Client: How can an antibody grip a surface crowded with arginines, whose tips are charged but whose stems are greasy? My target is a helix-turn-helix protein from Jatrophihabitans.

Target: MQMRVRDLAALTAYVRLLGVSQRRLAGDAGVGHATVNHLLSGRRRHCSAETAAAIERALGCPSGLFFEPVDPVEARVLATRRVTR

Starting Fv: VH: EVQLVESGGGLVQPGGSLRLSCAASGYTFSFYSLHWVRQAPGKGLEWVGYNNAEFDVSNYNEKFKGRFTISSDKSKNTAYLQMNSLRAEDTAVYYCSRENDDDAFDYWGQGTLVTVSS VL: DIQMTQSPSSLSASVGDRVTITCRASQAIDDELAWYQQKPGKAPKLLIYSASSLQTGVPSRFSGSGSGTDFTLTISSLQPEDFATYYCQEDYNTEVTFGQGTKVEIK

Predicted starting complex, target first:
């Protein structure tokens, strides 16, 4: 299942409030540094459900606060290209 | 078919301004960031920056901060590169390129030439 | 600020040769590296992403390897249409850096 960033401004504000570095967040979540950086900088819109859950868990926030499932049209587009990160 | 078409290049005097456009088609514009990359004659590729139209976010190669502004208009499926205070060293072919979900530039336009000369 | 250094700057080779181009990052970048081919007067074309993944439609004679700081693009049997300049590109942080390029000439 593919996820998208719900509200980038909210996500970046929350990370800034916590004072956690992107490298530390990536380590705590068990995901690649580039994945965290590109999601937080708005370069990437999508990630796997596993990545989204790992980031939210590392942030200590409720599930679904910053990431949501892609809609059915978007899911069909992404099915032709697998996003594993 | 995905297509990216740059336009707006031309001859401009030092200190002048120019706005480049990158018209996108064949994909959902807001799904992917669009990057600007330039290449001076006989030189290598140099990254300028990106915009993501969904988030209305732009970031730049620090070298160009303050002189260049990258933006987009979702309703026109178009990204823009506004260049101010142009210098001779800004002479280059300017490409736009799409970043896919693997963080690779999978589609490129054919480029538009900017010449900064007295 | 990450710097990418390609080697060699240029090379000449014959059709059928095995060609190897290297790229070194100034710091570890995991596998966040892509390779592009550019022919004169044309836009770059993506060959390899994520260090070793072959882009759709790219001939299997192209391959990439490496992680961390040292990366390699290999053309197993050089063809006349492979005359081009090749660029590596890192993608570890928000900014993007290309190597300076390697020109491959066909004898």
């Amino acid at each position: 299942m593919q996820m998208r960033v719900r509200d980038l401004a909210a996500l970046t504000a929350y990370v800034r409030l916590l004072g956690v570095s992107q490298r530390r967040l990536a380590g705590d979540a068990g995901v690649g540094h580039a994945t965290v950086n590109h999601l937080l900088s708005g370069r990437r819109r999508h990630c796997s459900a596993e990545t989204a859950a790992a980031i939210e868990r590392a942030l200590g926030c409720p599930s679904g606060l910053f990431f949501e499932p892609v809609d059915p049209v978007e899911a069909r587009v992404l099915a032709t290209r697998r996003v594993t990160r | 078919e995905v297509q990216l078409v740059e336009s707006g290049g031309g001859l401009v005097q030092p200190g002048g301004s120019l706005r480049l456009s990158c018209a996108a088609s064949g994909y959902t514009f807001s799904f992917y960031s669009l990057h600007w990359v330039r290449q001076a004659p006989g030189k290598g590729l140099e990254w300028v920056g990106y915009n993501n139209a969904e988030f209305d976010v732009s970031n730049y190669n620090e070298k160009f901060k303050g002189r260049f502004t990258i933006s987009s208009d979702k309703s026109k499926n178009t990204a823009y590169l506004q260049m101010n205070s142009l210098r001779a060293e800004d002479t280059a072919v300017y490409y736009c390129s799409r970043e896919n979900d693997d963080d690779a530039f999978d589609y490129w336009g054919q480029g538009t030439l900017v010449t900064v000369s007295s | 600020d990450i710097q990418m250094t390609q080697s060699p700057s240029s090379l000449s080779a014959s059709v059928g040769d095995r060609v190897t181009i290297t790229c070194r990052a100034s710091q570890a970048i995991d596998d966040e590296l892509a390779w592009y081919q550019q022919k004169p007067g044309k836009a770059p074309k993506l060959l390899i992403y994520s260090a070793s993944s072959l882009q759709t439609g790219v001939p299997s004679r192209f391959s990439g390897s490496g992680s961390g700081t040292d990366f390699t693009l290999t053309i197993s049997s050089l063809q006349p249409e492979d005359f081009a300049t090749y660029y590596c590109q890192e993608d570890y942080n928000t900014e993007v850096t290309f190597g300076q390029g390697t020109k491959v000439e066909i004898k």

Consultant: Carboxylates can pair with the tips, and nonpolar side chains can lie along the stems. Every structure and binding effect I describe is computed, not measured. HC and LC mark the binder's heavy and light chains, each numbered sequentially; unmarked residues are the target's.

Client: Does HC Y50Q with LC D91F cost us any binding?

Consultant: Yes, binding is predicted to fall. HC Gln50 still touches Arg43 but lacks the tyrosine's hydrogen bond to the Ser41 backbone. LC Phe91 keeps the His38 contacts but gives up a salt bridge to Arg43. Either change could be responsible.

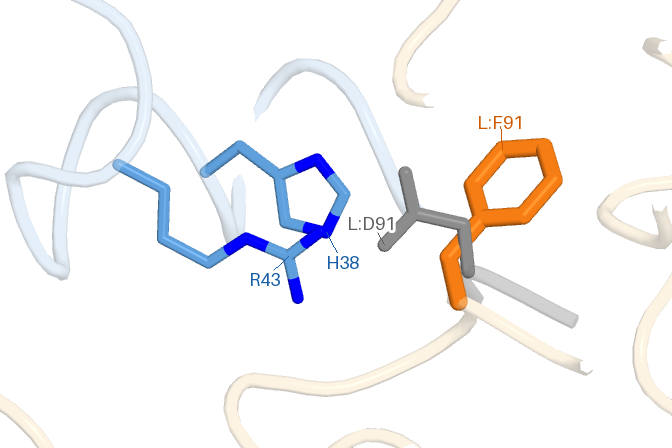
LC D91F beside His38 and Arg43, with the old side chain gray, the new orange and target residues blue. These views use one predicted model apiece and draw its polar contacts as dashes; the text goes by what most predictions agree on, which may be fewer bonds.

Client: My colleague thinks HC F55T with LC D30G binds more poorly than the working design. Is that true?

Consultant: Your colleague is right: predicted binding drops sharply. HC Phe55, in CDR-H2, covers Val5 and Leu8; threonine leaves both, though it hydrogen-bonds to the Gly42 backbone. LC Asp30 only grazed His33, so I suspect the lost hydrophobic cover.

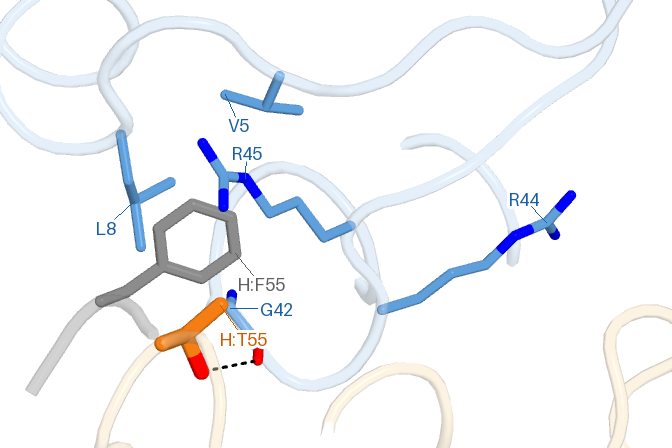
HC F55T near Val5, Leu8, Gly42 and Arg45.

Client: Should I expect LC D30E/Y92H to leave binding intact, or change it?

Consultant: Expect a change for the worse. LC Glu30 reaches the His33 backbone, but LC His92, while still against His33, loses the tyrosine's hydrogen bond to Arg23. The shorter ring may be the problem.

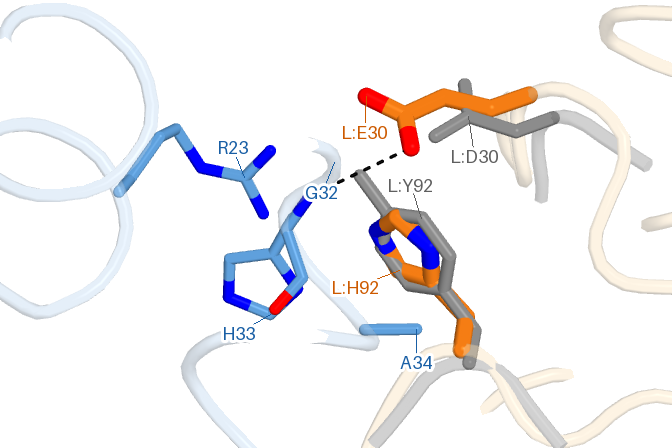
LC D30E/Y92H near Arg23 and His33.

Client: Is HC F29I/N52F an upgrade?

Consultant: Yes, a predicted upgrade, and it becomes the working design. HC Phe52 trades asparagine's hydrogen bond to the Gly42 backbone for packing against Gly42 and Arg45. A flat ring plausibly suits exposed glycine and an arginine's flank. HC position 29 makes no lasting contact either way, though it could act indirectly.

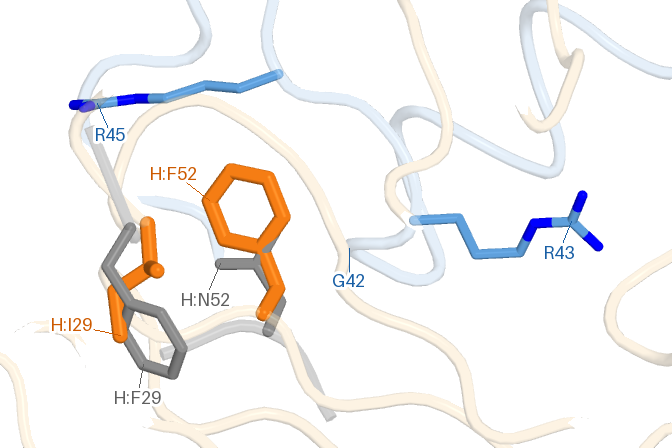
HC F29I/N52F with Gly42, Arg43 and Arg45.

Client: Do we lose binding with HC F31I/Y50F?

Consultant: No, the model gains binding, so both changes carry forward. HC Ile31 meets Glu74 and Val77 as phenylalanine did. HC Phe50 stays against Gly42 and Arg43 without the hydrogen bond to Ser41, which therefore looks dispensable. These contacts don't explain the gain.

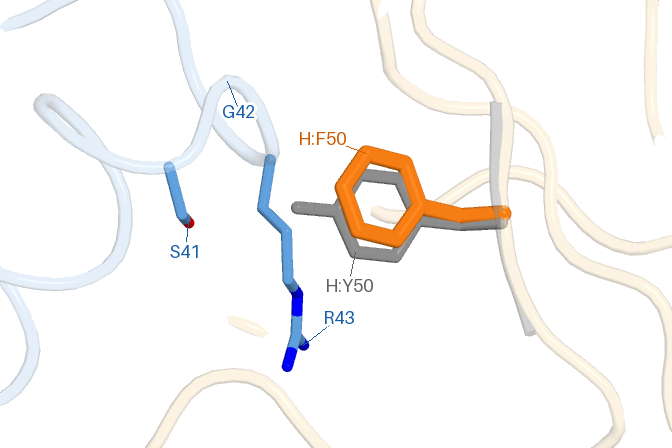
HC Y50F beside Ser41, Gly42 and Arg43.

Client: Is my colleague right that HC S33G/F55T weakens binding?

Consultant: Yes, and by a wide margin in the prediction. Glycine removes HC Ser33's hydrogen bond to the Arg43 backbone and its packing there. HC Thr55 leaves Val5 and Arg45 and merely brushes Leu8. Both losses probably matter.

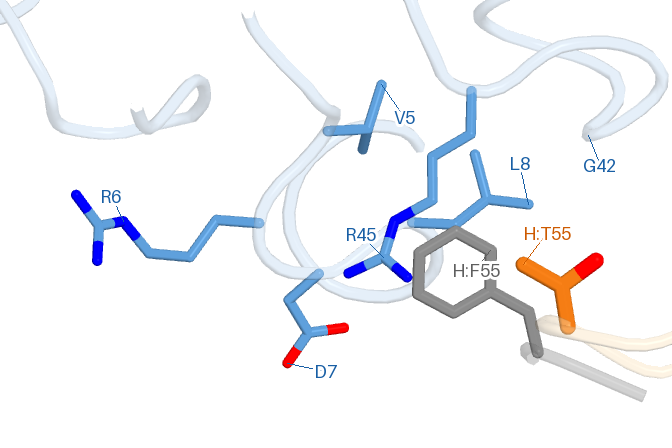
HC F55T near Val5, Leu8 and Arg45.

Client: Will HC H35W/D103Y preserve binding or shift it?

Consultant: It shifts predicted binding steeply downward. HC Tyr103, in CDR-H3, spreads over Ala34, Thr35, His38, Arg44 and Arg85 and hydrogen-bonds to Thr35, but forfeits aspartate's hydrogen bond to His38 and salt bridge to Arg85. HC Trp35 touches Arg43 as histidine did. Lost charge pairing or added bulk could explain this.

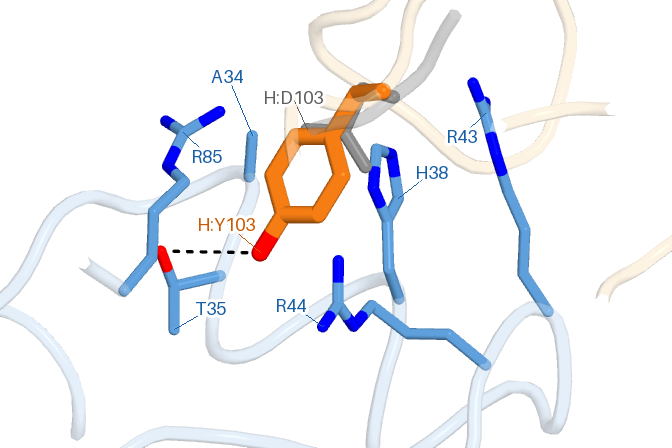
HC D103Y among Thr35, His38, Arg44 and Arg85.

Client: Does HC I31F/V57E improve on the working design?

Consultant: No, it is a large predicted downgrade. The restored HC Phe31 keeps Glu74 and Val77, adding Val73 and a backbone hydrogen bond to His46. HC Glu57 replaces valine against Leu8, and I suspect that putting a charge on this greasy patch is costly.

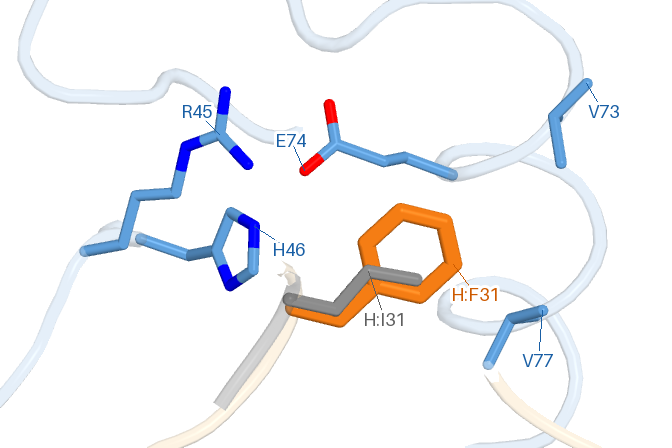
HC I31F near His46, Val73, Glu74 and Val77.

Client: Is there a binding cost to HC F52L with LC Y92K?

Consultant: Yes, the model loses binding. HC Leu52 keeps Gly42 but no longer reaches Arg45. LC Lys92 still lies against His33, although neighboring LC Asn93 loses its hydrogen bond there. Both positions may prefer their aromatic rings, and lysine adds positive charge near a basic target.

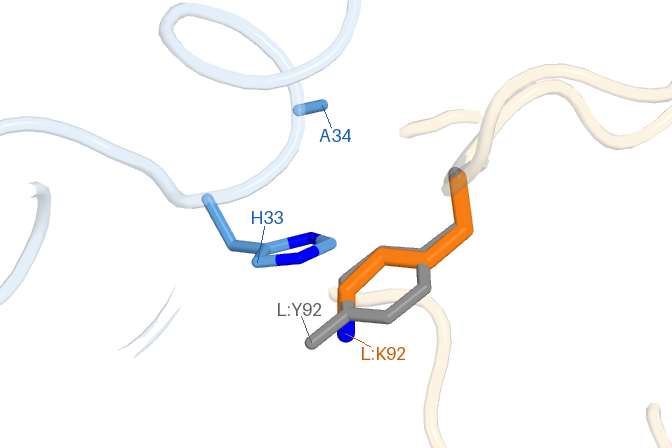
LC Y92K beside His33 and Ala34.

Client: My colleague expects weaker binding from HC I31M/F52R. What is your opinion?

Consultant: The prediction agrees. HC Met31 retains Glu74 and Val77. HC Arg52 keeps Gly42, touches Arg44 and hydrogen-bonds to the Arg43 backbone, but abandons Arg45. A cation among arginines probably serves less well than the ring.

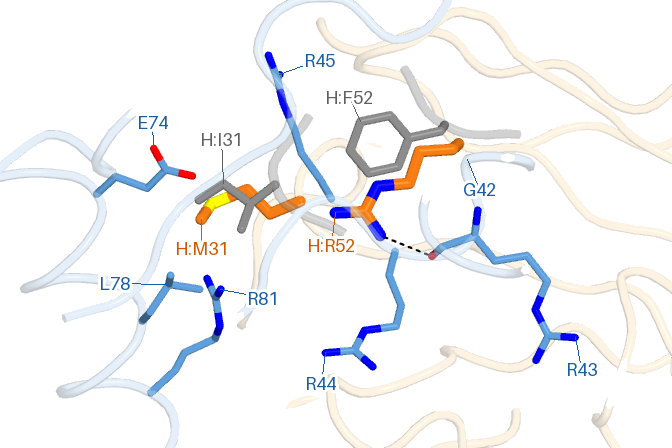
HC I31M/F52R with Gly42, Arg43, Arg44, Arg45 and Glu74.

Client: Should binding stay intact with HC D103Y and LC E32F?

Consultant: No, expect it to become much worse. Both rings touch Ala34 and Arg85, but each replaces a salt bridge to Arg85, and HC Asp103's hydrogen bond to His38 goes too. Broader packing again seems a poor substitute for that aspartate, though the tyrosine never appears alone.

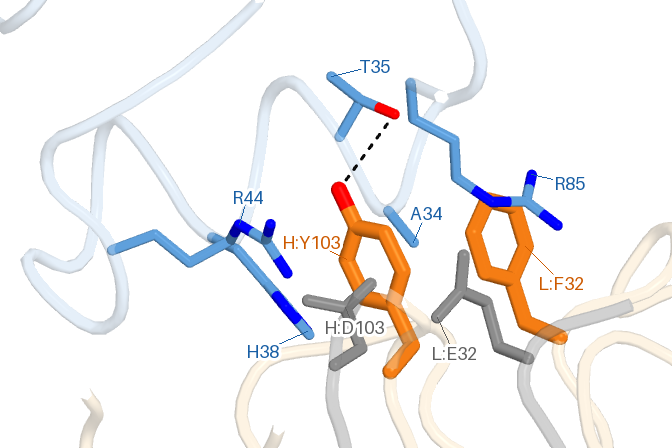
HC D103Y and LC E32F around Ala34, His38 and Arg85.

Client: Is HC D101E with LC D91G a step up?

Consultant: No, it is a sideways move in predicted binding, so the working design stays. HC Glu101 exchanges the His46 contacts for a salt bridge to Arg81 and a backbone hydrogen bond to Arg44. LC Gly91 loses the Arg43 salt bridge but keeps its backbone bond to His38. The effects may cancel, or both may be small.

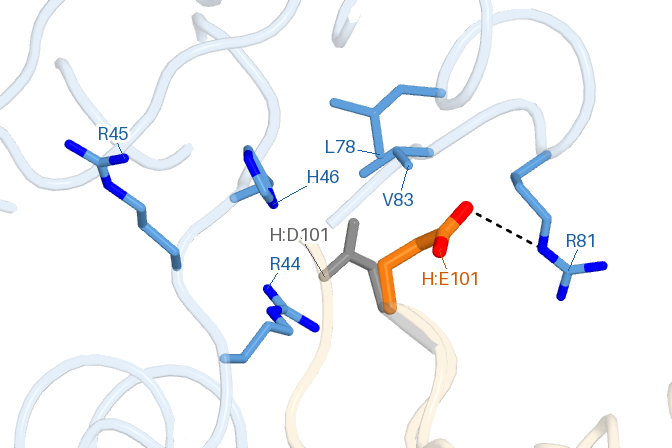
HC D101E near Arg44, His46, Arg81 and Val83.

Client: Does HC R98G with LC E32S cost us anything?

Consultant: No, predicted binding rises, and we keep both changes. LC Ser32 gives up the Arg85 salt bridge and hardly touches Ala34. HC position 98 has no stable target contact before or after, but removing arginine may ease repulsion or let CDR-H3 settle differently. Elsewhere, HC Tyr32 gains contact with Arg81 and HC Asn59 bonds to the Ser41 backbone. Neither change can take sole credit.

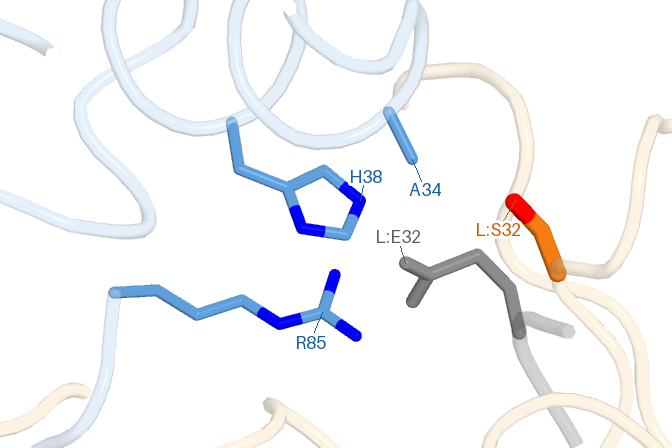
LC E32S near Ala34, His38 and Arg85.

Client: Does HC I31N/F52T bind more poorly, as my colleague thinks?

Consultant: Yes, far more poorly in the model. HC Asn31 hydrogen-bonds to Arg45 but leaves Glu74 and Val77. HC Thr52 swaps packing on Arg45 for a hydrogen bond to the Gly42 backbone, like the original asparagine. These polar contacts apparently cannot replace the nonpolar ones.

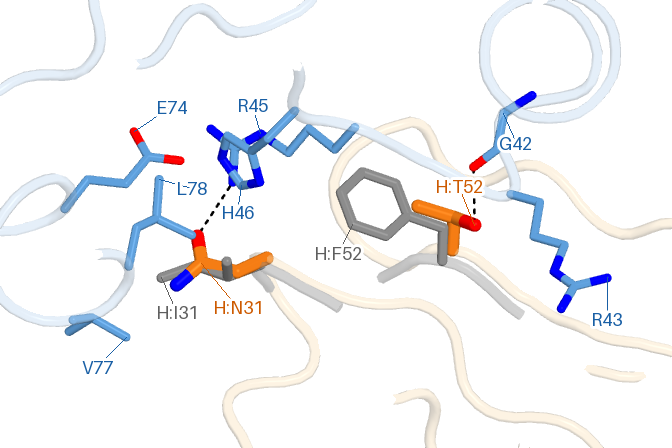
HC I31N/F52T with Gly42, Arg45, Glu74 and Val77.

Client: Would HC S33D with LC S32R alter binding?

Consultant: Yes, it is predicted to be much weaker. HC Asp33 touches Arg43 without forming a salt bridge, and loses serine's bond to that backbone; an acid near an arginine need not pair with it. LC Arg32 rests on Ala34, where its charge may repel nearby Arg85.

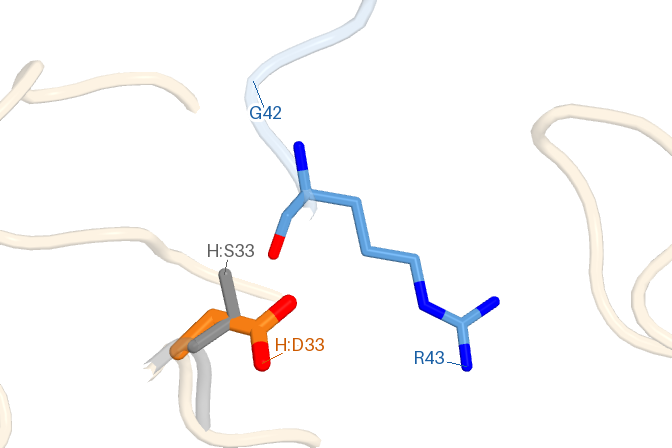
HC S33D beside Gly42 and Arg43.

Client: Is HC F50I/D101P an upgrade?

Consultant: No, it is a major predicted downgrade. HC Ile50 keeps Arg43 but loses Gly42. HC Pro101 retains Arg82 but loses Arg81, Val83 and the backbone hydrogen bond to Arg44. Proline has no amide hydrogen and restricts the loop, which may compound the loss of the ring.

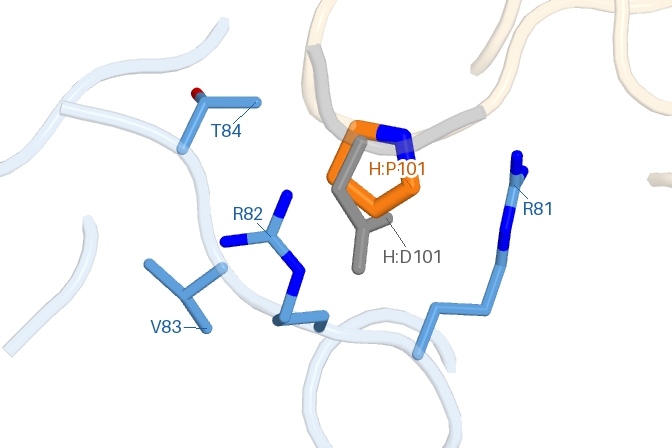
HC D101P near Arg81, Arg82 and Val83.

Client: Which design comes out best overall?

Consultant: The one carrying HC F29I/F31I/Y50F/N52F/R98G and LC E32S. Its predicted binding is far better than the start's, and its interface is modelled with confidence.

Final Fv: VH: EVQLVESGGGLVQPGGSLRLSCAASGYTISIYSLHWVRQAPGKGLEWVGFNFAEFDVSNYNEKFKGRFTISSDKSKNTAYLQMNSLRAEDTAVYYCSGENDDDAFDYWGQGTLVTVSS VL: DIQMTQSPSSLSASVGDRVTITCRASQAIDDSLAWYQQKPGKAPKLLIYSASSLQTGVPSRFSGSGSGTDFTLTISSLQPEDFATYYCQEDYNTEVTFGQGTKVEIK

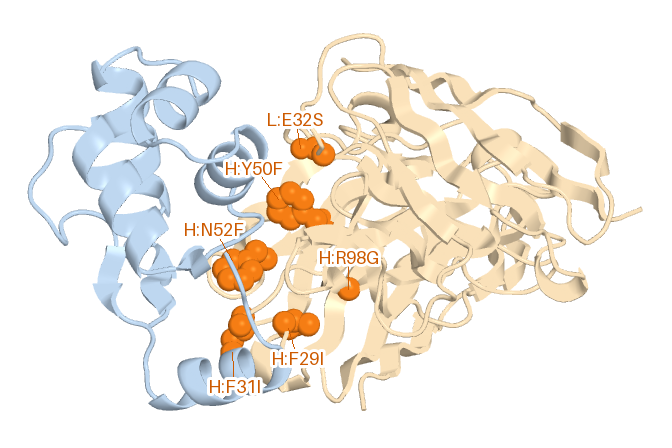
The final complex, with the target pale blue, the binder pale orange and side chains differing from the start as orange spheres.

Client: So what does this target want from a binder?

Consultant: The predictions favor aromatic cover over the Gly42 to Arg45 loop and the adjoining hydrophobic patch: HC Phe50 on Gly42 and Arg43, HC Phe52 on Arg45, and HC Phe55 on Val5 and Leu8. They also favor nonpolar HC Ile31 against Val77, small HC Ser33 bonding to the Arg43 backbone, and LC Tyr92 against His33.

Acids belong where they can pair. In the final model, HC Glu99 and LC Asp91 meet Arg43, HC Asp102 meets Arg85, and HC Asp103 meets Arg44 and His38. Not every salt bridge is needed, since LC positions 32 and 91 each tolerate a small neutral residue alongside another change.

The predictions disfavor added positive charge, acids at HC 33 or 57, proline at HC 101, tyrosine at HC 103, and replacing the CDR-H2 rings with smaller or polar side chains. Because every candidate pairs two changes, these preferences for single positions remain inferences.